An arginine projecting from a helix, close to a loop tyrosine, marked the site addressed here on an XRE family transcriptional regulator from Burkholderia gladioli. The binder was a nanobody (VHH), numbered sequentially along its chain. All structures and effects on binding were computational predictions, and none was measured.

Target sequence: MVRNCAFLESALARLEQDKGYLRQVAADSGVPYSTLSKLTARCVTNPHVETVQALHDYYDARDRGEFAVPGVPPHY

Starting nanobody: QVQLVESGGGLVQPGGSLRLSCAASGFTIRYADMNWYRQVPGQGLEWVTSIDDDGNTLYADSVKGRFTVSRDNPKSTVSLQMNSLKPEDTGVYYCMAQPVDSPRDVHWGQGTQVTVSS

Predicted complex (target, then binder):
């Protein structure tokens, strides 16, 4: 059970920015796509700590360049 | 070889409607999540809506109740019905496909301009 609201809220804020890329986030983070979809749809209000930790680890690794950042249209 | 082509953009007055279409070729959309994004002048790229391979939809809060996304897998098309359009909906709308089995290999269209202005 996640006990730190800031920890959960920061992961969800990052995930909110990736809504069109949930399959990529699932593949890279190891969190199932169905779990990510439910998180973004407000279907799960108290996710397992392992899920939130996996998202934090993924975004930290992505910030270090270990995973591709979701792209933009080739001409913009 | 893979191509997405958006169409249906144009100039419309506030409160009006437009229907965008995205035609795919060179791959099957049956096994892809389909997305609409928009680039608003002076702002970055904004996610608008998704429809996954099972037909489940998600919408940005700013468009809920006004926009409806749909897919027609046999015709390889995705549509975005936009009702009750507002000036803040103005932008270049892009179709994007994320293949389920290779989600890093996304495909983008060239974009279609939507202008909502009196």
């Amino acid at each position: 059970m996640v006990r730190n609201c800031a920890f959960l809220e920061s992961a969800l804020a990052r995930l909110e920015q990736d809504k069109g890329y949930l399959r990529q986030v699932a593949a890279d983070s190891g969190v199932p796509y169905s779990t990510l979809s439910k998180l973004t749809a407000r279907c799960v209000t108290n996710p397992h700590v392992e899920t939130v930790q996996a998202l934090h680890d993924y975004y930290d690794a992505r910030d270090r360049g270990e995973f591709a950042v979701p792209g933009v249209p080739p001409h913009y | 070889q893979v191509q997405l082509v958006e169409s249906g953009g144009g100039l419309v007055q506030p409160g009006g409607s437009l229907r965008l279409s995205c035609a795919a070729s060179g791959f099957t959309i049956r096994y892809a999540d389909m997305n609409w994004y928009r680039q608003v002048p002076g702002q970055g790229l904004e996610w608008v809506t998704s429809i996954d391979d099972d037909g489940n939809t998600l919408y940005a809060d700013s468009v809920k109740g006004r926009f409806t996304v749909s897919r027609d897998n046999p015709k390889s098309t995705v549509s975005l019905q936009m009702n009750s359009l507002k000036p803040e909906d103005t932008g270049v709308y892009y179709c994007m496909a994320q293949p389920v089995d290779s989600p890093r290999d996304v495909h983008w269209g060239q974009g279609t301009q939507v202008t909502v202005s009196s």

In the starting model, the nanobody's Asp33 and Asp53 formed salt bridges with target Arg23, and its Arg104 paired with target Asp28. Nanobody Tyr37, Met96, Gln98 and Val106 gathered around target Tyr21, while framework residues met the target's C-terminal tail.

## Design 1: position 98

With leucine in place of Gln98 in CDR3, the nanobody outperformed the starting design in silico. Glutamine had rested against target Tyr21 and Arg23 and hydrogen-bonded to the Arg23 backbone. Leucine gave up that bond but touched both residues, probably suiting the aromatic ring and the arginine's hydrocarbon stem. Elsewhere, the backbone of nanobody Leu45 bonded to target Tyr76, and Leu58 reached target Ala41. Leu98 was carried forward.

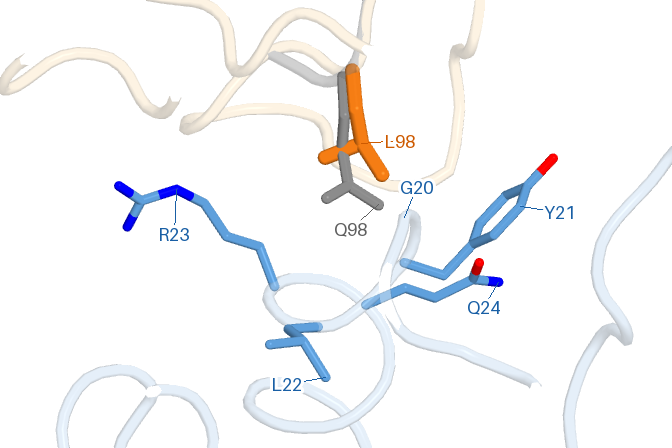
Leucine (orange) in place of Gln98 (gray), with target residues including Tyr21 and Arg23 in blue. Here and below, any dashes link polar atoms that lie close in one sampled model; the description keeps to bonds found in a majority of the models.

## Design 2: position 96

Threonine in place of Met96 in CDR3 underperformed the best design so far by a wide margin in silico. Methionine had lain against target Tyr21, whereas the mutant could not be placed reliably on the target. A short, polar, branched side chain may have filled this space poorly.

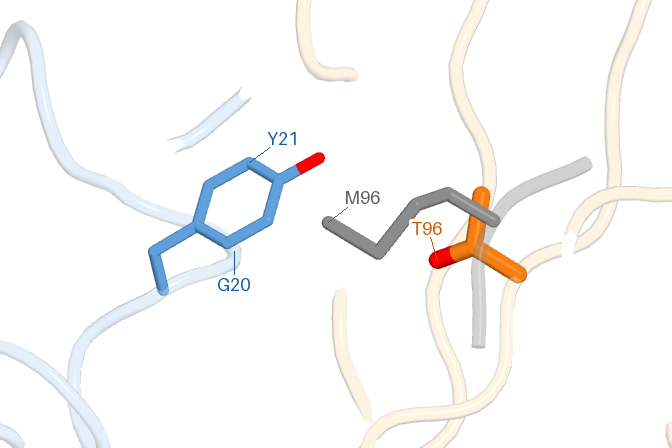
Threonine in place of Met96, near target Gly20 and Tyr21.

## Design 3: positions 50 and 98

Alanine in place of Ser50 in CDR2, combined with isoleucine in place of Leu98, underperformed in silico. Serine had only grazed target Lys19 and Gly20, and alanine made no consistent contact. Isoleucine retained target Tyr21 but lost Arg23, and a hydrogen bond from nanobody Gln39 to target Tyr76 disappeared. Either mutation could have been responsible.

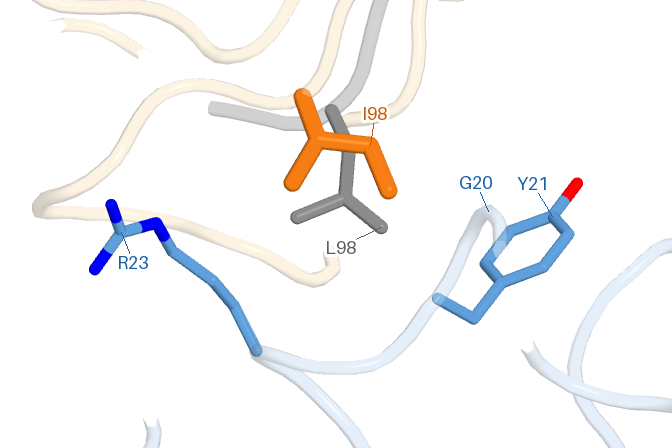
Isoleucine in place of Leu98, with target Gly20, Tyr21 and Arg23.

## Design 4: positions 50 and 104

A design carrying arginine in place of Ser50 and valine in place of Arg104 in CDR3 underperformed severely in silico. No dependable binding arrangement emerged. Valine could not reproduce Arg104's salt bridge to target Asp28, and a bulky cation at position 50 may have crowded or repelled target Lys19, but these possibilities were not separated.

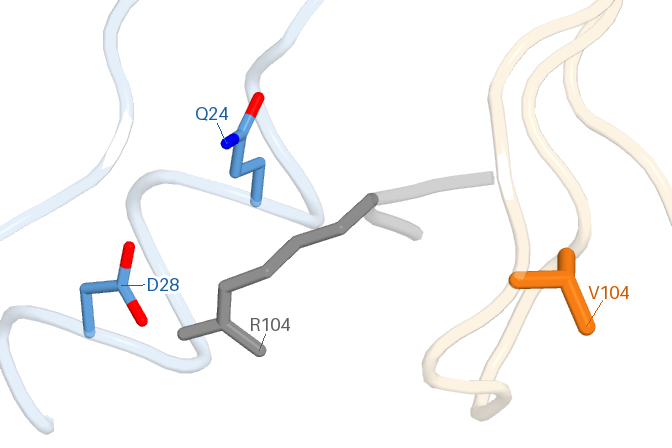
Valine in place of Arg104, laid onto the earlier design's pose beside target Gln24 and Asp28.

## Design 5: position 106

Leucine in place of Val106 in CDR3 performed about as well in silico as the best design so far. Both hydrophobic side chains leaned on target Tyr21. Hydrogen bonds appeared from nanobody Asn35 to the target Gly20 backbone and from the Arg104 backbone to target Gln24, while Met96 lost its packing with Tyr21 and Arg104 its packing with Gln24. These shifts may have offset each other, and Val106 was retained.

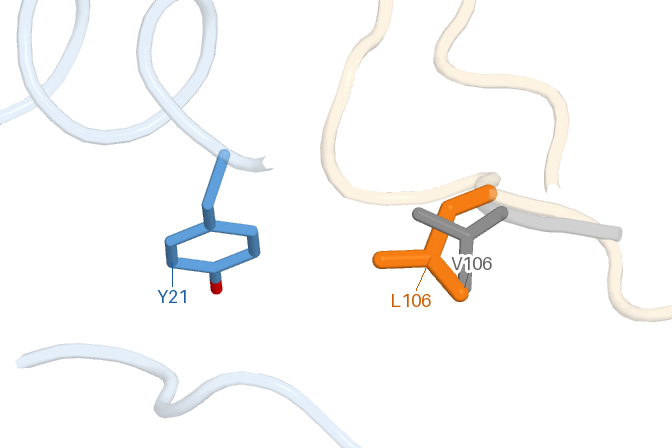
Leucine in place of Val106, beside target Tyr21.

## Design 6: position 98

Valine in place of Leu98 left performance essentially unchanged in silico. The shorter side chain still touched target Arg23 but no longer reached Tyr21. Nanobody Asn35, Leu45 and Tyr94 also lost contacts with target Gly20, Tyr76 and Pro73, respectively. The contacts did not explain why these losses cost so little. Leu98 stayed.

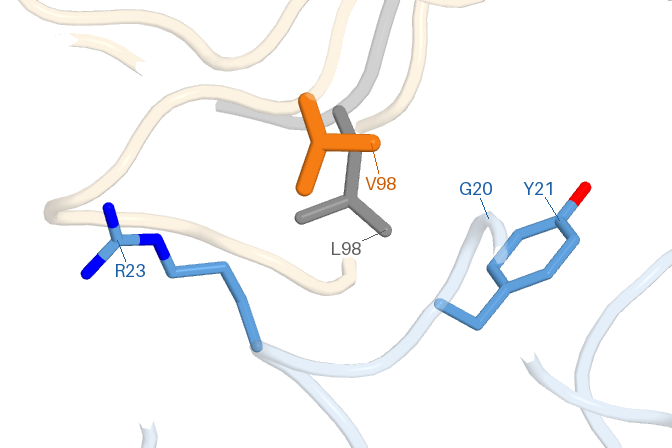
Valine in place of Leu98, with target Gly20, Tyr21 and Arg23.

## Design 7: position 33

With tryptophan in place of Asp33 in CDR1, the design greatly underperformed in silico. Aspartate had nestled against target Arg23 and formed a salt bridge with it, whereas the mutant had no reliably predicted position on the target. Loss of the complementary charge, the bulk of the indole ring, or both were plausible causes.

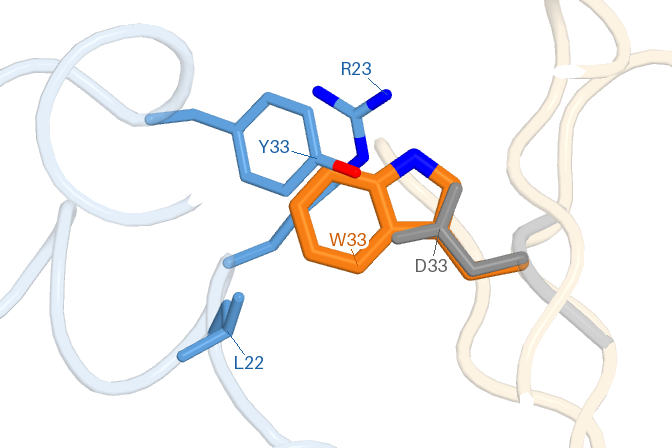
Tryptophan in place of Asp33, laid onto the earlier design's pose near target Leu22, Arg23 and Tyr33.

## Design 8: positions 52 and 104

Glycine in place of Asp52 in CDR2, together with lysine in place of Arg104, underperformed in silico. Aspartate had touched and hydrogen-bonded to target Tyr33, and glycine kept neither interaction. Lysine remained against target Gln24 but, despite its charge, formed no salt bridge with Asp28. Nanobody Asn35 and Trp108 gained hydrogen bonds to the target backbone, while Gln39, Leu58 and Met96 lost contacts. Each mutation removed a polar interaction, so neither could be singled out.

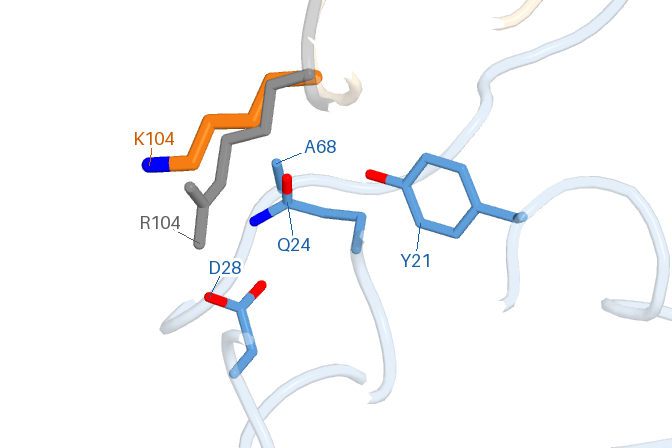
Lysine in place of Arg104, with target Tyr21, Gln24, Asp28 and Ala68.

## Design 9: position 52

Arginine in place of Asp52 underperformed the best design so far in silico. It still lay against target Tyr33, but the hydrogen bond was gone, as was the contact between nanobody Leu58 and target Ala41. Touching the ring apparently did not substitute for a carboxylate able to accept a bond from the tyrosine hydroxyl.

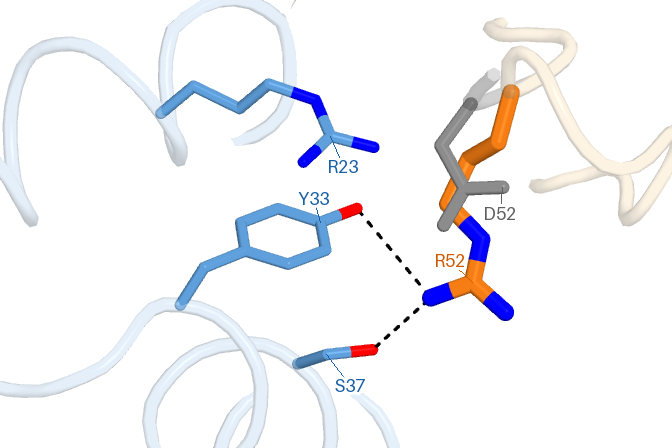
Arginine in place of Asp52, with target Arg23, Tyr33 and Ser37.

## Design 10: position 52

The design with proline in place of Asp52 underperformed in silico. Proline merely brushed target Tyr33, and nanobody Leu58 again parted from target Ala41. Every replacement tried here lacked the bond to Tyr33, which suggested that this bond helped to seat CDR2.

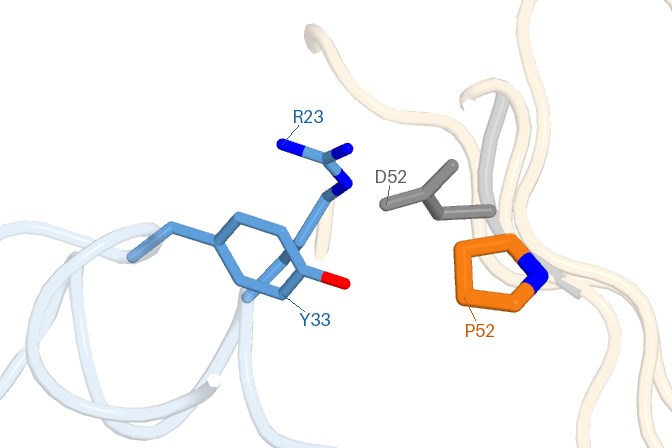
Proline in place of Asp52, near target Arg23 and Tyr33.

## Design 11: positions 54 and 56

Glutamate in place of Asp54 and aspartate in place of Asn56, both in CDR2, together made little difference in silico. Neither position engaged the target consistently before or after, so the added length and negative charge presumably found no partner. The mutations were not kept.

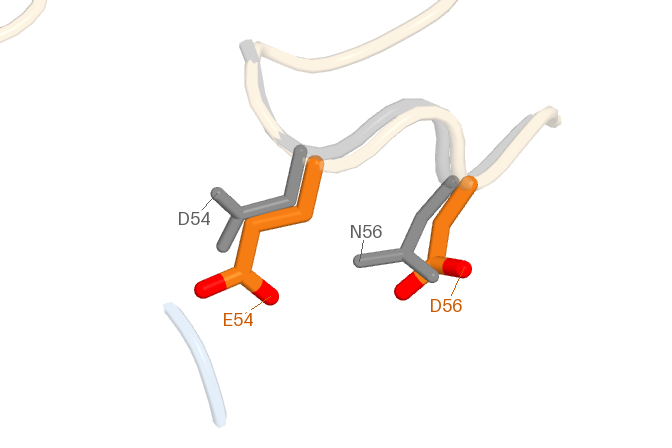
Glutamate in place of Asp54 and aspartate in place of Asn56, with no target residue close enough to be drawn.

## Design 12: positions 35 and 58

Threonine in place of Asn35 in CDR1, paired with methionine in place of Leu58 in CDR2, outperformed the best design so far in silico. Threonine sat against target Gly20, as asparagine had. Methionine exchanged leucine's contact with target Ala41 for one with Leu22, a hydrophobic partner suited to its flexible chain. Nanobody Tyr37 gained a hydrogen bond to the target Lys19 backbone and settled against Tyr21. The pair may have improved the fit around this loop, although their separate contributions were unknown. Both were carried forward.

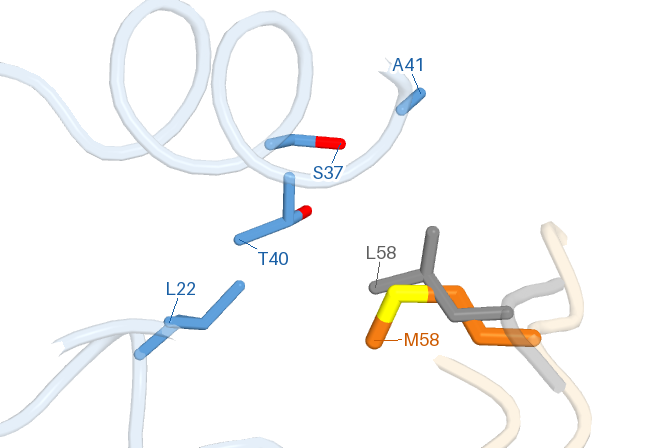
Methionine in place of Leu58, with target Leu22, Ser37, Thr40 and Ala41.

## Design 13: position 104

With histidine in place of Arg104, the nanobody outperformed the best design so far in silico. Histidine stayed against target Gln24 and replaced the salt bridge to Asp28 with a hydrogen bond. The backbone of nanobody Pro103 bonded to Gln24 and Leu98 made steadier contact with target Arg23, while Val106 left Tyr21. The compact ring may have let CDR3 sit more snugly on the helix. His104 was carried forward.

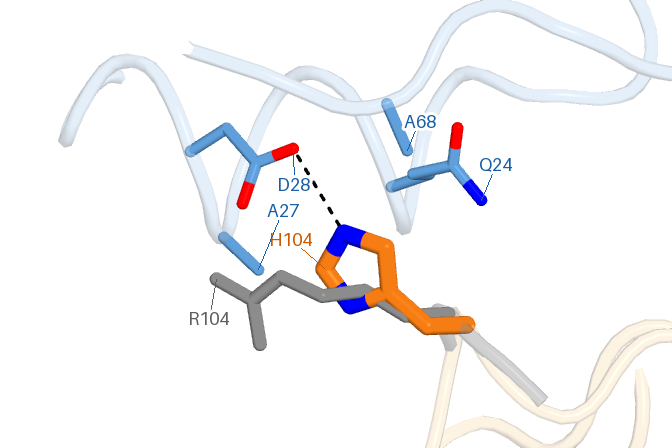
Histidine in place of Arg104, with target Gln24, Ala27, Asp28 and Ala68.

## Design 14: position 104

Tyrosine in place of His104 underperformed in silico. It preserved the contact with target Gln24 and the hydrogen bond to Asp28, and also pressed against Asp28. Nanobody Val106 regained target Tyr21, but Tyr37 lost its bond to the target Lys19 backbone. The local contacts did not account for the decline, though the longer side chain may have shifted the nanobody.

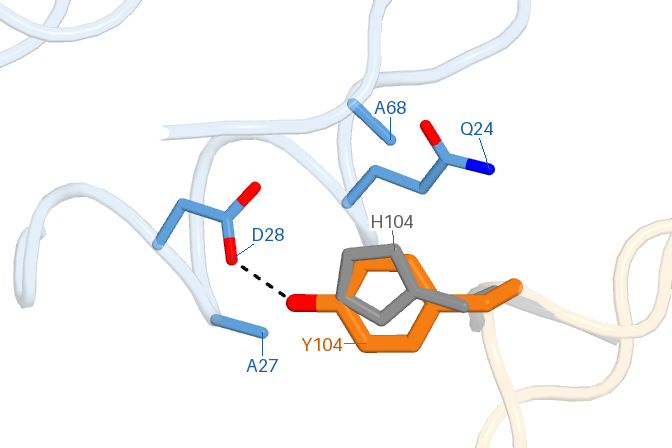
Tyrosine in place of His104, with target Gln24, Ala27, Asp28 and Ala68.

## Design 15: positions 53 and 104

Combining tyrosine in place of Asp53 in CDR2 with tyrosine in place of His104 gave a design that underperformed in silico. Tyr53 rested on target Arg23 without aspartate's salt bridge, and Tyr104 again met target Gln24 and Asp28. Because Tyr104 had underperformed alone, the cost of losing this salt bridge remained uncertain.

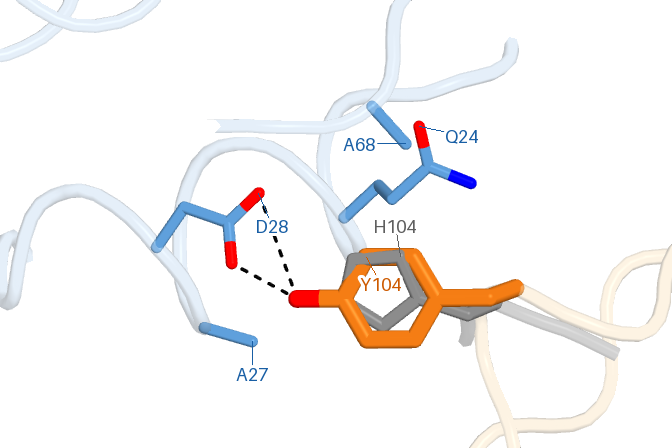
Tyrosine in place of His104 in the double mutant, with target Gln24, Ala27, Asp28 and Ala68.

## Design 16: position 98

Phenylalanine in place of Leu98 underperformed sharply in silico. The ring kept target Tyr21 but contacted Gln24 instead of Arg23. Nanobody Thr35, Tyr37 and Met96 lost interactions with target Gly20, Lys19 and Tyr21, respectively, while Trp47 picked up Gly20 and Met96 met Pro73. This rearrangement suggested a side chain too large for a space that accepted leucine or valine.

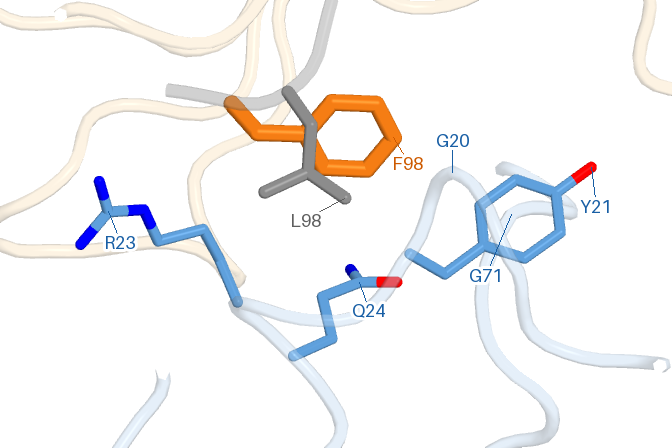
Phenylalanine in place of Leu98, with target Gly20, Tyr21, Arg23, Gln24 and Gly71.

## Final design and target preferences

Design 13 was the best overall, carrying Thr35, Met58, Leu98 and His104. It outperformed the starting design by a large margin in silico, with a confidently predicted interface.

Final nanobody: QVQLVESGGGLVQPGGSLRLSCAASGFTIRYADMTWYRQVPGQGLEWVTSIDDDGNTMYADSVKGRFTVSRDNPKSTVSLQMNSLKPEDTGVYYCMALPVDSPHDVHWGQGTQVTVSS

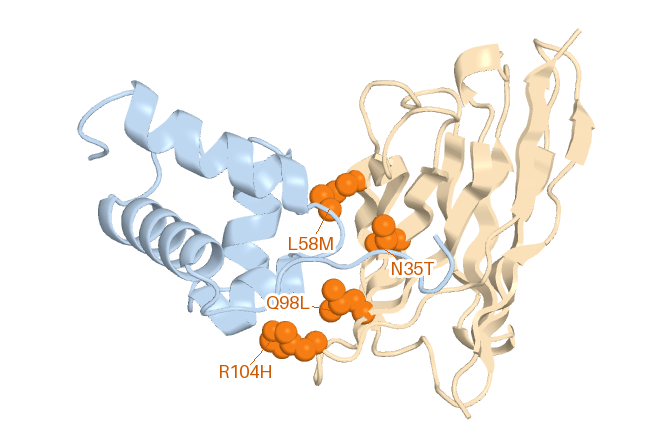
The final complex, with the target in pale blue, the nanobody in pale orange and side chains that differ from the start as orange spheres.

The predictions favored a modest aliphatic side chain at nanobody position 98, beside target Tyr21 and Arg23, and methionine over threonine at 96. They favored aspartate at 33 to pair with Arg23 and at 52 to hydrogen-bond with target Tyr33. Asp53 also paired with Arg23, but was never changed alone. At 104, facing target Gln24 and Asp28, a compact hydrogen-bonding histidine was preferred to arginine or tyrosine. Thr35 and Met58 were favored as a pair against target Gly20 and Leu22.

The framework was never mutated, but in the model Tyr37 and Trp47 held the target's Lys19 loop, and Gln39, Leu45, Tyr94 and Trp108 held its tail from Val72 to Tyr76. Positions 54, 56 and 106 tolerated the conservative changes tried. The predictions argued against large aromatic residues at 33 and 98, threonine at 96, tyrosine at 104, and replacements at 52 that gave up the bond to Tyr33.